The binder covered a patch of short strands and their adjoining loops on a phage tail protein from Nostocales, a surface where aliphatic side chains lay among polar and charged ones. All structures, and all changes in binding, came from computation rather than experiment.

The target sequence, possibly a single domain of the protein, was: MKPIRQGDVILLPVQQVEGQKIPHLTLAEGEVTGHKHRITEGNAELYEKDSTLYLRVFSESALLAHEEHKAISIPQGDWMVKIQREYEPEGWRYVAD

The starting design, an antibody Fv numbered sequentially along each chain, was: VH: EVQLVESGGGLVQPGGSLRLSCAASGFTVSDYGIHWVRQAPGKGLEWVAKIWLGDDDKYYADSVKGRFTISADTSKNTAYLQMNSLRAEDTAVYYCSRLDPRLGSFAFAYWGQGTLVTVSS VL: DIQMTQSPSSLSASVGDRVTITCRASQDIDDELAWYQQKPGKAPKLLIYSDDKLQSGVPSRFSGSRSGTDFTLTISSLQPEDFATYYCQQLNADPPTTFGQGTKVEIK

Backbone model:
């Protein structure tokens, strides 16, 4: 599977997720706007290890939504969440437990 | 095959209550959001409510907040719309509907056939 | 709130005609618009999502297009089964809440 992008959020395919399950599905939140990259459909779970988030999608697909970016489909599988922070100083942050 | 079947509609007096059911098959209600959309006789479509169990999300249209409660029972694979304090303007066919995340879109890809609620003296 | 204005409210056409229906958004919604077909006594059926993407199983005579905030549904050659009411819906929200008022296509 190829990497998937919504704005500054990048999902990289991995063989398995790591860490502890967290009780929400927000991948990132804008520190100024409060806008969220968030799973809003499909069966998925987030995990956190050492300040890195992982997404597991159990259903055939899940829908990642954001107030300023087009929604995108995330295929079934395991993903590491990356946030591209160097380009935008007021950028996004992980939303860990 | 994804299917949604509504039931529980009927004739009720103003101020009364009804509970609508949306029985799902071909998917698990815990995996996807279930929406209610209604259509008054001779009128257009109006979104009413959403439940998605993945993040305990419940949303309501302003016209029904405080009167309607959406819920789901995963053991029966069914979503419910509890409608209290019904008004004449709640008279409509009520559809349940679901997105298809594969489209990367909020479009309603799956619909039930609807159940009629008539609120009349 | 985003308003969706459909025009015309109704039209009469013959089998084989090219039919166009427009939907105008009150503000920029990018390509985030869907079109539905509804026959009497039936649930709506998704035709087009994301402005111009054809849903699986929908005939190729249906197409969508956009110019700014004006969206058009086109039926290139009207068939007997296409006599129905058509609705647009803005998708620029979660949940997507606003529908156009509908356009009824009737046989001439």
């Amino acid at each position: 599977m190829k990497p998937i992008r919504q704005g500054d959020v990048i999902l990289l395919p991995v063989q398995q997720v790591e860490g502890q399950k967290i009780p929400h599905l927000t991948l990132a939140e804008g520190e100024v706007t409060g806008h969220k990259h968030r799973i809003t459909e499909g069966n998925a779970e987030l995990y956190e290890k050492d300040s890195t988030l992982y997404l597991r999608v159990f259903s055939e697909s899940a829908l990642l939504a954001h107030e300023e970016h087009k929604a995108i489909s995330i295929p079934q599988g395991d993903w590491m969440v990356k946030i591209q922070r160097e380009y935008e100083p007021e950028g996004w942050r992980y939303v860990a437990d | 095959e994804v299917q949604l079947v509504e039931s529980g509609g009927g004739l009720v007096q103003p101020g009364g209550s009804l509970r609508l059911s949306c029985a799902a098959s071909g998917f698990t209600v815990s995996d996807y959001g279930i929406h209610w959309v209604r259509q008054a006789p001779g009128k257009g479509l109006e979104w009413v409510a959403k439940i998605w169990l993945g993040d305990d999300d419940k949303y309501y249209a302003d016209s029904v907040k405080g009167r309607f409660t959406i819920s789901a029972d995963t053991s029966k694979n069914t979503a419910y719309l509890q409608m209290n304090s019904l008004r004449a303007e709640d008279t409509a066919v009520y559809y349940c509907s679901r997105l298809d995340p594969r489209l990367g879109s909020f479009a309603f890809a799956y619909w039930g056939q609807g159940t009629l609620v008539t609120v009349s003296s | 709130d985003i308003q969706m204005t459909q025009s015309p409210s109704s039209l009469s056409a013959s089998v084989g005609d090219r039919v166009t229906i427009t939907c105008r958004a009150s503000q920029d919604i990018d390509d985030e618009l869907a079109w539905y077909q509804q026959k009497p006594g039936k649930a709506p059926k998704l035709l087009i999502y994301s402005d111009d993407k054809l849903q699986s199983g929908v005939p190729s005579r249906f197409s969508g297009s956009r110019s700014g905030t004006d969206f058009t549904l086109t039926i290139s050659s009207l068939q007997p089964e296409d006599f129905a009411t058509y609705y647009c819906q803005q998708l620029n929200a979660d949940p997507p809440t606003t529908f156009g008022q509908g356009t009824k296509v009737e046989i001439k």

The first mutant combined heavy-chain G54V and D55E in CDR-H2, where Gly54 had grazed target Leu25 and Asp55 had formed a salt bridge with target Arg38. Predicted affinity rose, and both substitutions were kept. Val54 rested against target Asn43, while Glu55 retained the salt bridge, lay against Leu25 and hydrogen-bonded to its backbone. The added reach of either side chain could have helped.

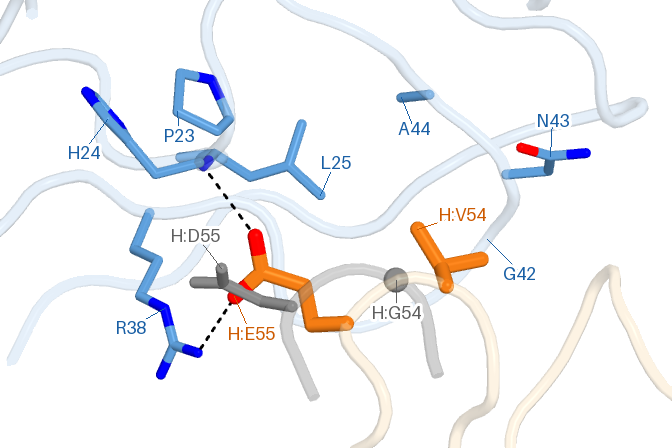
Heavy-chain G54V and D55E near target Leu25, Arg38 and Asn43, with old side chains gray, new ones orange and target residues blue. The close-ups each come from a single predicted structure, whose polar contacts are dashed; some don't hold up in repeat predictions, and the text doesn't count them.

Heavy-chain P101Y and S105K altered CDR-H3. Pro101 had nestled against target Ser61, Ala62 and Leu63, with a backbone hydrogen bond to Ser73, and Ser105 had only brushed Leu63. Predicted affinity fell sharply. No reliable binding arrangement emerged, and either larger side chain might have disrupted the loop.

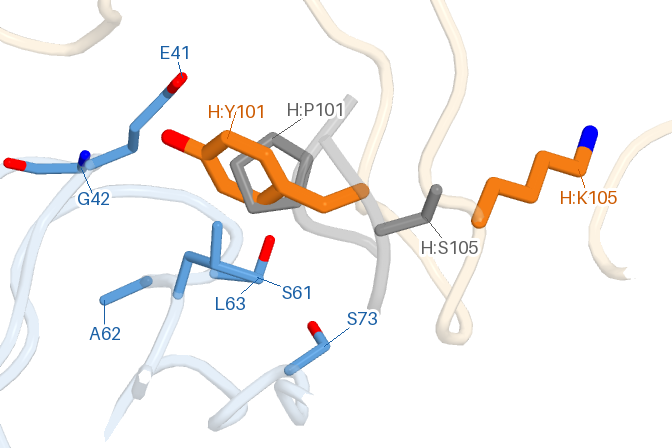
Heavy-chain P101Y and S105K with target Ser61, Ala62, Leu63 and Ser73.

Heavy-chain W52F replaced a CDR-H2 tryptophan that lay across target Leu25, Ile39, Thr40 and Glu41 and hydrogen-bonded to the Gly42 backbone. The mutant was a poorer predicted binder than the best design so far. Phenylalanine lost Ile39 and the hydrogen bond, suggesting that both the breadth of the indole and its NH group mattered.

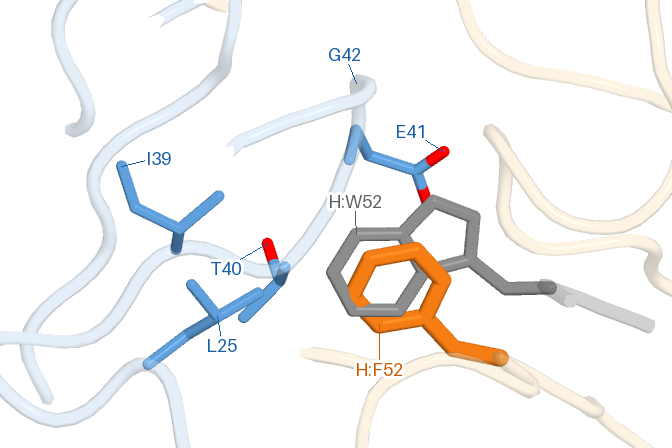
Heavy-chain W52F beside target Leu25 and Ile39 through Gly42.

In CDR-H3, heavy-chain R102S removed an arginine that leaned on target Glu60, paired with its charge and made a backbone hydrogen bond to Ser61. Predicted affinity rose, and the substitution was carried forward. Ser102 kept only the backbone bond. Heavy-chain Tyr32 gained contact with target Ser59, while heavy-chain Lys50 lost its salt bridge to target Glu41. These contacts did not readily explain the gain, although exposed salt bridges often contribute little.

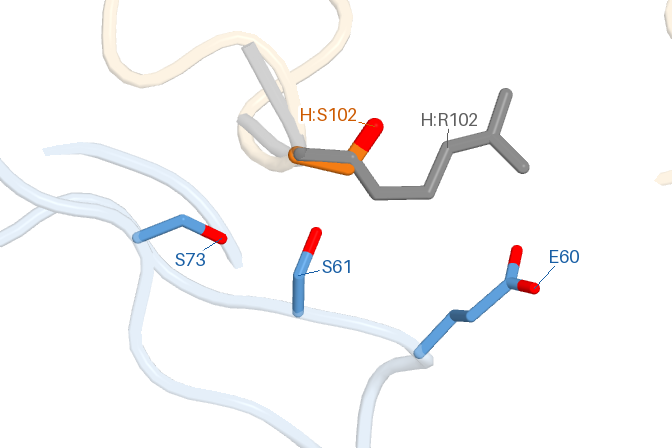
Heavy-chain R102S near target Glu60, Ser61 and Ser73.

Heavy-chain Y32L was paired with G104N. Tyr32 in CDR-H1 had covered target Glu41, Gly42 and Ser59, while Gly104 in CDR-H3 had skimmed Leu63, Ala71, Ile72 and Ser73. The result was a far poorer predicted binder. It could not be placed reliably on the target, and neither substitution could be singled out.

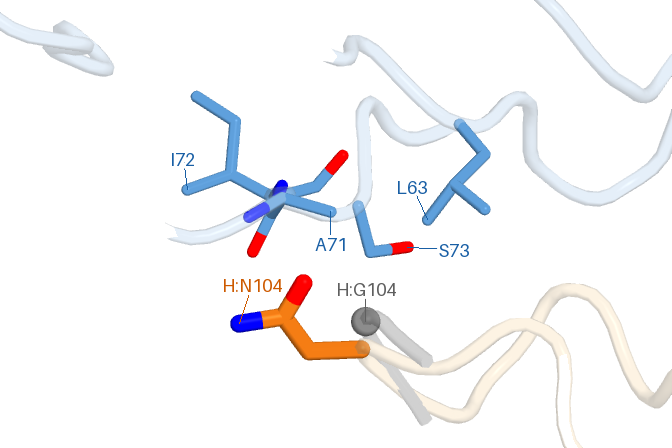
Heavy-chain G104N, overlaid on the earlier design's pose, with target Leu63 and Ala71 through Ser73.

Heavy-chain P101Y was then made alone, replacing the proline that touched target Glu41 and Ser61 through Leu63 and bonded to Ser73. Predicted affinity dropped steeply, with no dependable model of the complex. Tyrosine was thus sufficient to cause such a loss, perhaps because this site favored proline's compact, rigid ring.

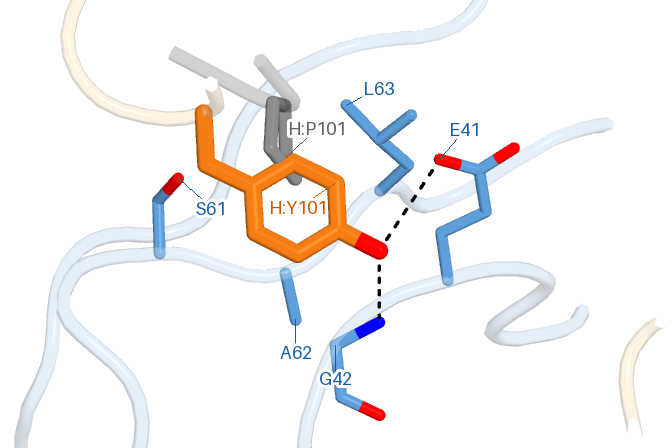
Heavy-chain P101Y beside target Glu41 and Ser61 through Leu63.

Heavy-chain D31S and G104I came together. Asp31 in CDR-H1 had hydrogen-bonded to target Asn43 through both backbone and side chain and touched Ser59, while Gly104 lay close to the target's Ala71–Ser73 stretch. This was a much poorer predicted binder, and its position on the target was uncertain. A weaker hold on Asn43 or crowding by isoleucine could have been responsible.

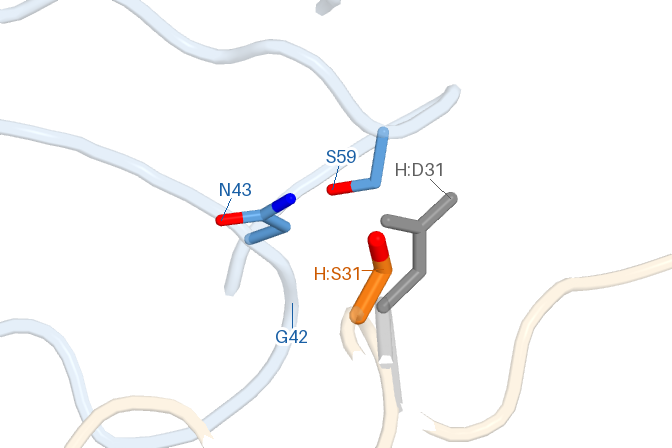
Heavy-chain D31S, overlaid on the earlier design's pose, near target Gly42, Asn43 and Ser59.

Heavy-chain G104S changed only the glycine that passed over target Leu63, Ala71, Ile72 and Ser73. Predicted affinity fell greatly, and no trustworthy pose was found. Since even serine was not tolerated, the loop probably either lacked room for a side chain or needed a backbone conformation peculiar to glycine.

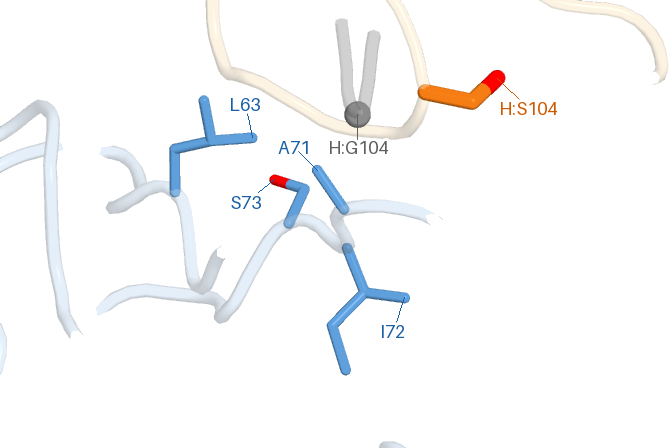
Heavy-chain G104S facing target Leu63, Ala71, Ile72 and Ser73.

Heavy-chain Y32W and G104R enlarged both the ring over target Glu41, Gly42 and Ser59 and the residue beside Leu63 and Ala71. A far poorer predicted binder resulted, without a well-defined complex. Losing the glycine could have sufficed, so the effect of tryptophan remained unknown.

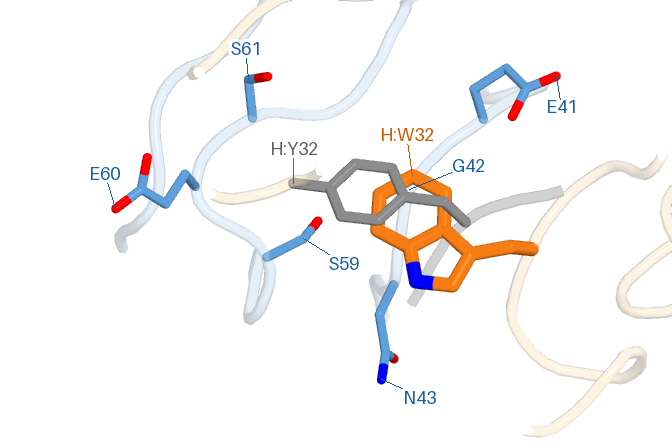
Heavy-chain Y32W among target Glu41 through Asn43 and Ser59 through Ser61.

Heavy-chain D57E and F106H involved a CDR-H2 aspartate that by then had no stable target contact and a CDR-H3 phenylalanine resting on target Leu63. The mutant was a better predicted binder and became the best design so far. Glu57 likewise made no stable contact, but His106 stayed against Leu63 and added a hydrogen bond to target Thr40. New hydrogen bonds also joined heavy-chain Tyr32 to the target's Glu60 backbone and heavy-chain Trp52 to target Glu41. A polar ring plausibly suited this mixed surface, although the two substitutions were not separated.

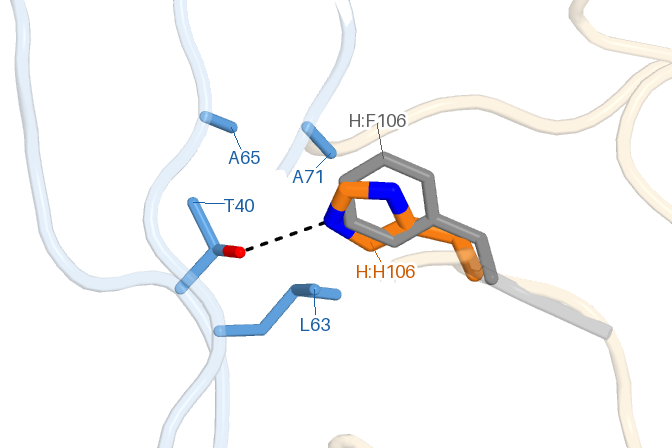
Heavy-chain F106H with target Thr40, Leu63, Ala65 and Ala71.

Heavy-chain P101Q and G104W replaced the proline seated on target Glu41 and Ser61 through Leu63, together with the glycine near Ala71. Predicted affinity declined sharply, and the binding mode was unresolved. Either change could have distorted CDR-H3.

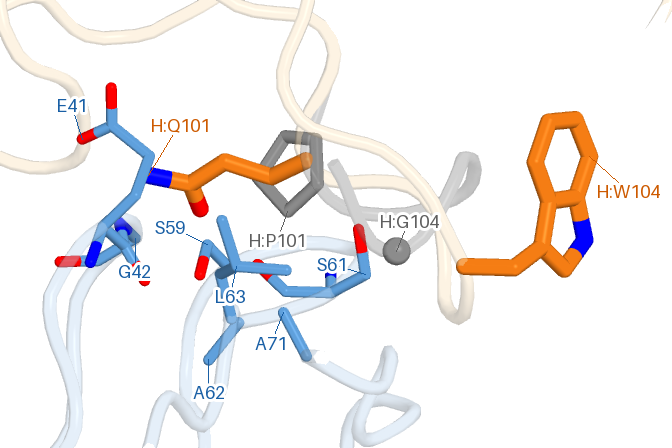
Heavy-chain P101Q and G104W, overlaid on the earlier design's pose, near target Glu41, Ser61, Leu63 and Ala71.

Heavy-chain D31T was combined with light-chain D31R. The heavy-chain aspartate had hydrogen-bonded to target Asn43, and the light-chain one, in CDR-L1, had formed a salt bridge with target Lys70. Predicted affinity fell. Heavy-chain Thr31 only glanced off the target, and neighboring Tyr32 lost its contacts with target Ser59 and Glu60. Light-chain Arg31 instead lay against target Glu67 and bonded to its backbone, apparently too little to offset the losses on the two chains.

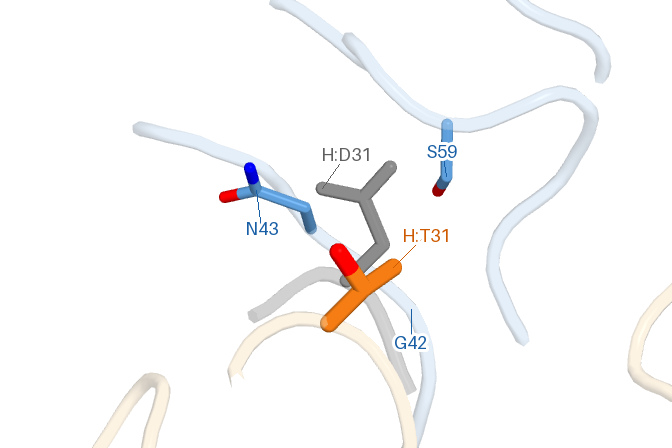
Heavy-chain D31T near target Gly42, Asn43 and Ser59.

Heavy-chain P101F put an aromatic ring in place of the proline that contacted target Glu41, Ser61, Ala62, Leu63 and Ser73. The mutant was a much poorer predicted binder. Phe101 lost Ala62, and its backbone bond moved from Ser73 to Ser61. Heavy-chain Tyr32 lost contact with target Glu41 and Gly42, and heavy-chain Trp52 lost its bond to Glu41. Salt bridges from heavy-chain Lys50 to Glu41 and heavy-chain Glu57 to target Arg38 appeared, but seemingly could not make up for a poorer central fit.

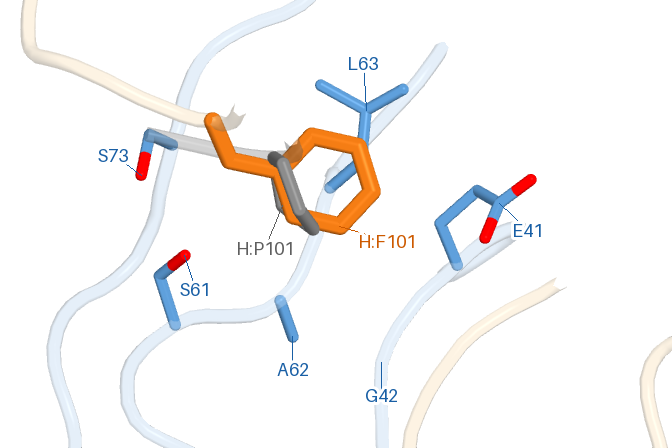
Heavy-chain P101F beside target Glu41, Ser61 through Leu63 and Ser73.

Heavy-chain H106S shortened the side chain that hydrogen-bonded to target Thr40 and lay on Leu63. Predicted affinity decreased. Serine made only slight contact with Leu63 and lost Thr40, implying that polarity needed a ring's reach to be useful here.

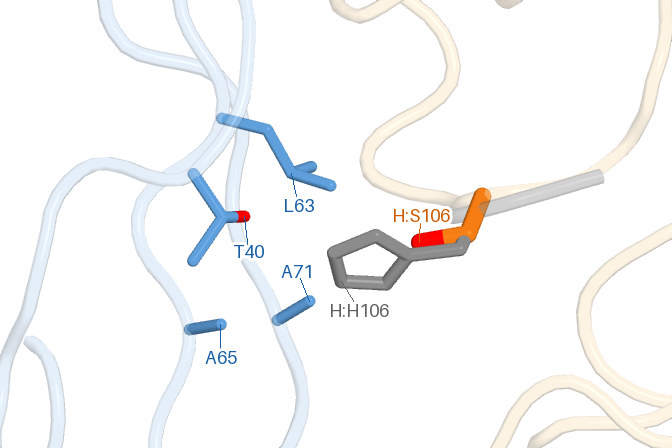
Heavy-chain H106S with target Thr40, Leu63, Ala65 and Ala71.

Heavy-chain P101E introduced a charge where proline had met target Glu41 and Ser61 through Leu63. Predicted affinity fell steeply, and the model gave no credible placement. Repulsion from Glu41 may have contributed, but the losses with uncharged replacements pointed more generally to a need for proline's shape.

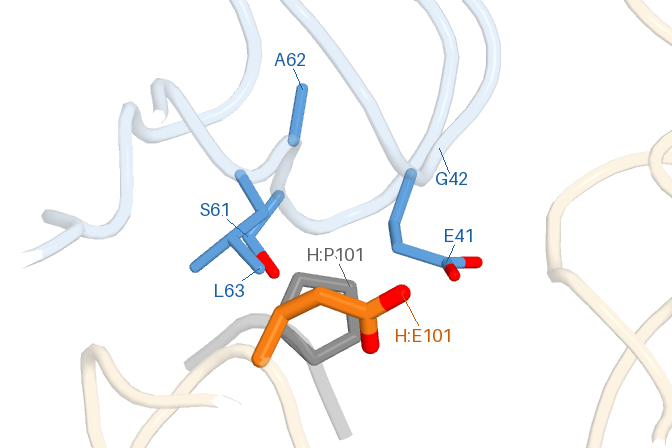
Heavy-chain P101E near target Glu41 and Ser61 through Leu63.

Heavy-chain D31R and Y32A altered adjacent CDR-H1 residues. Asp31 had bonded to target Asn43, while Tyr32 had covered Glu41, Gly42 and Ser59 and bonded to the Glu60 backbone. The pair gave a far poorer predicted binder. Arg31 touched Asn43 without hydrogen bonding, and Ala32 scarcely reached Glu41. Heavy-chain Trp52 also lost its bond to Glu41, and heavy-chain Val54 its contact with Asn43, suggesting a general loosening around this target loop.

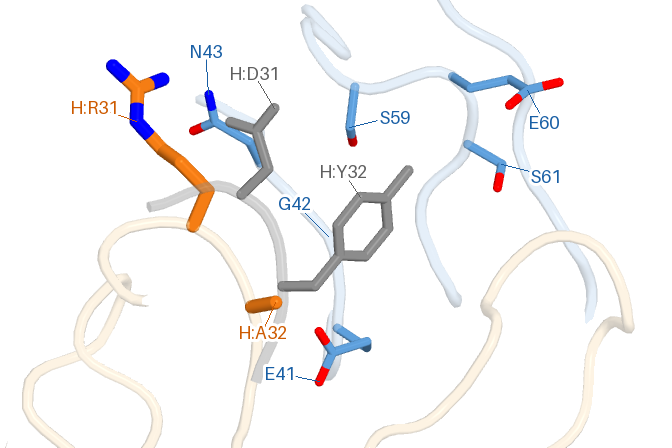
Heavy-chain D31R and Y32A with target Glu41 through Asn43 and Ser59 through Ser61.

Heavy-chain V54N and P101Q placed amides where valine had touched target Asn43 and proline had sat against Glu41 and Ser61 through Leu63. Predicted affinity dropped greatly, leaving no convincing pose. Given the other results at position 101, loss of proline was the likelier cause, and Asn54 could not be judged.

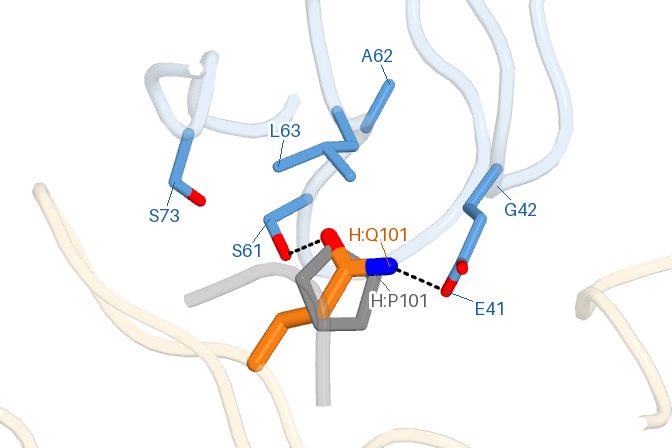
Heavy-chain P101Q beside target Glu41, Ser61 through Leu63 and Ser73.

Heavy-chain S105I and H106G changed the serine that grazed target Leu63 and the histidine that bridged Leu63 and Thr40. This mutant was a much poorer predicted binder. Ile105 reached target Ala71, but Gly106 held no lasting contact. Heavy-chain Trp52 lost its bond to target Glu41, and heavy-chain Leu99 lost contact with it. On target Arg38, a salt bridge from heavy-chain Glu57 replaced one from light-chain Asp94. Removing histidine probably contributed, as in H106S, though isoleucine may have added to the loss.

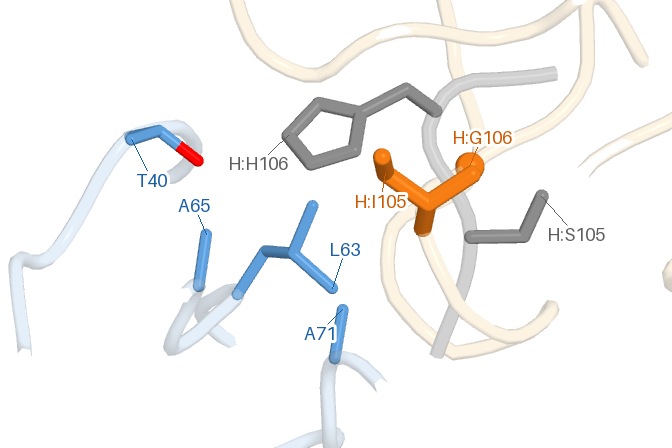
Heavy-chain S105I and H106G with target Thr40, Leu63, Ala65 and Ala71.

The best design overall carried heavy-chain G54V, D55E, D57E, R102S and F106H. It was a far better predicted binder than the starting design, and its interface was modelled with confidence.

Its sequence was: VH: EVQLVESGGGLVQPGGSLRLSCAASGFTVSDYGIHWVRQAPGKGLEWVAKIWLVEDEKYYADSVKGRFTISADTSKNTAYLQMNSLRAEDTAVYYCSRLDPSLGSHAFAYWGQGTLVTVSS VL: DIQMTQSPSSLSASVGDRVTITCRASQDIDDELAWYQQKPGKAPKLLIYSDDKLQSGVPSRFSGSRSGTDFTLTISSLQPEDFATYYCQQLNADPPTTFGQGTKVEIK

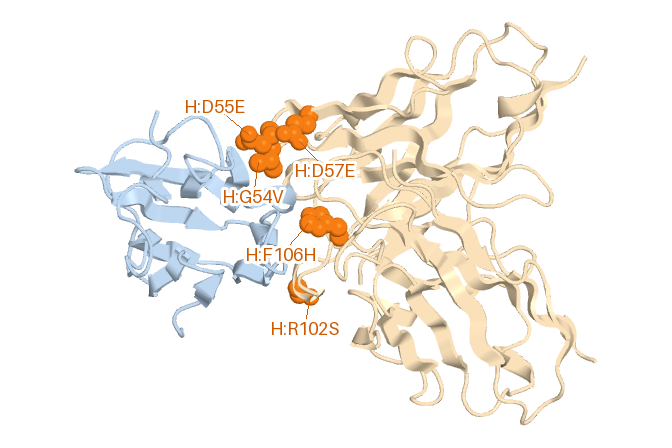
The final complex, with the target pale blue, the binder pale orange and side chains differing from the start as orange spheres.

The predictions favored a binder that enclosed the target's Thr40–Asn43 segment and fitted closely against Ser61–Leu63. On the heavy chain, this meant a broad, hydrogen-bonding tryptophan at 52, a compact proline at 101, glycine at 104, and a polar ring at 106 spanning target Thr40 and Leu63. Serine was preferred to arginine at 102. Heavy-chain Asp31 and Tyr32 supplied hydrogen bonds and aromatic cover around target Asn43 and Ser59, and Val54 and Glu55 extended contact to Asn43 and Leu25, though all four were tested only in paired substitutions. Light-chain Asp31 and Asp94 offered negative charges to target Lys70 and Arg38. The predictions argued against replacing heavy-chain Pro101, adding any side chain at 104, shrinking the rings at 52 or 106, and trading close fit for extra salt bridges.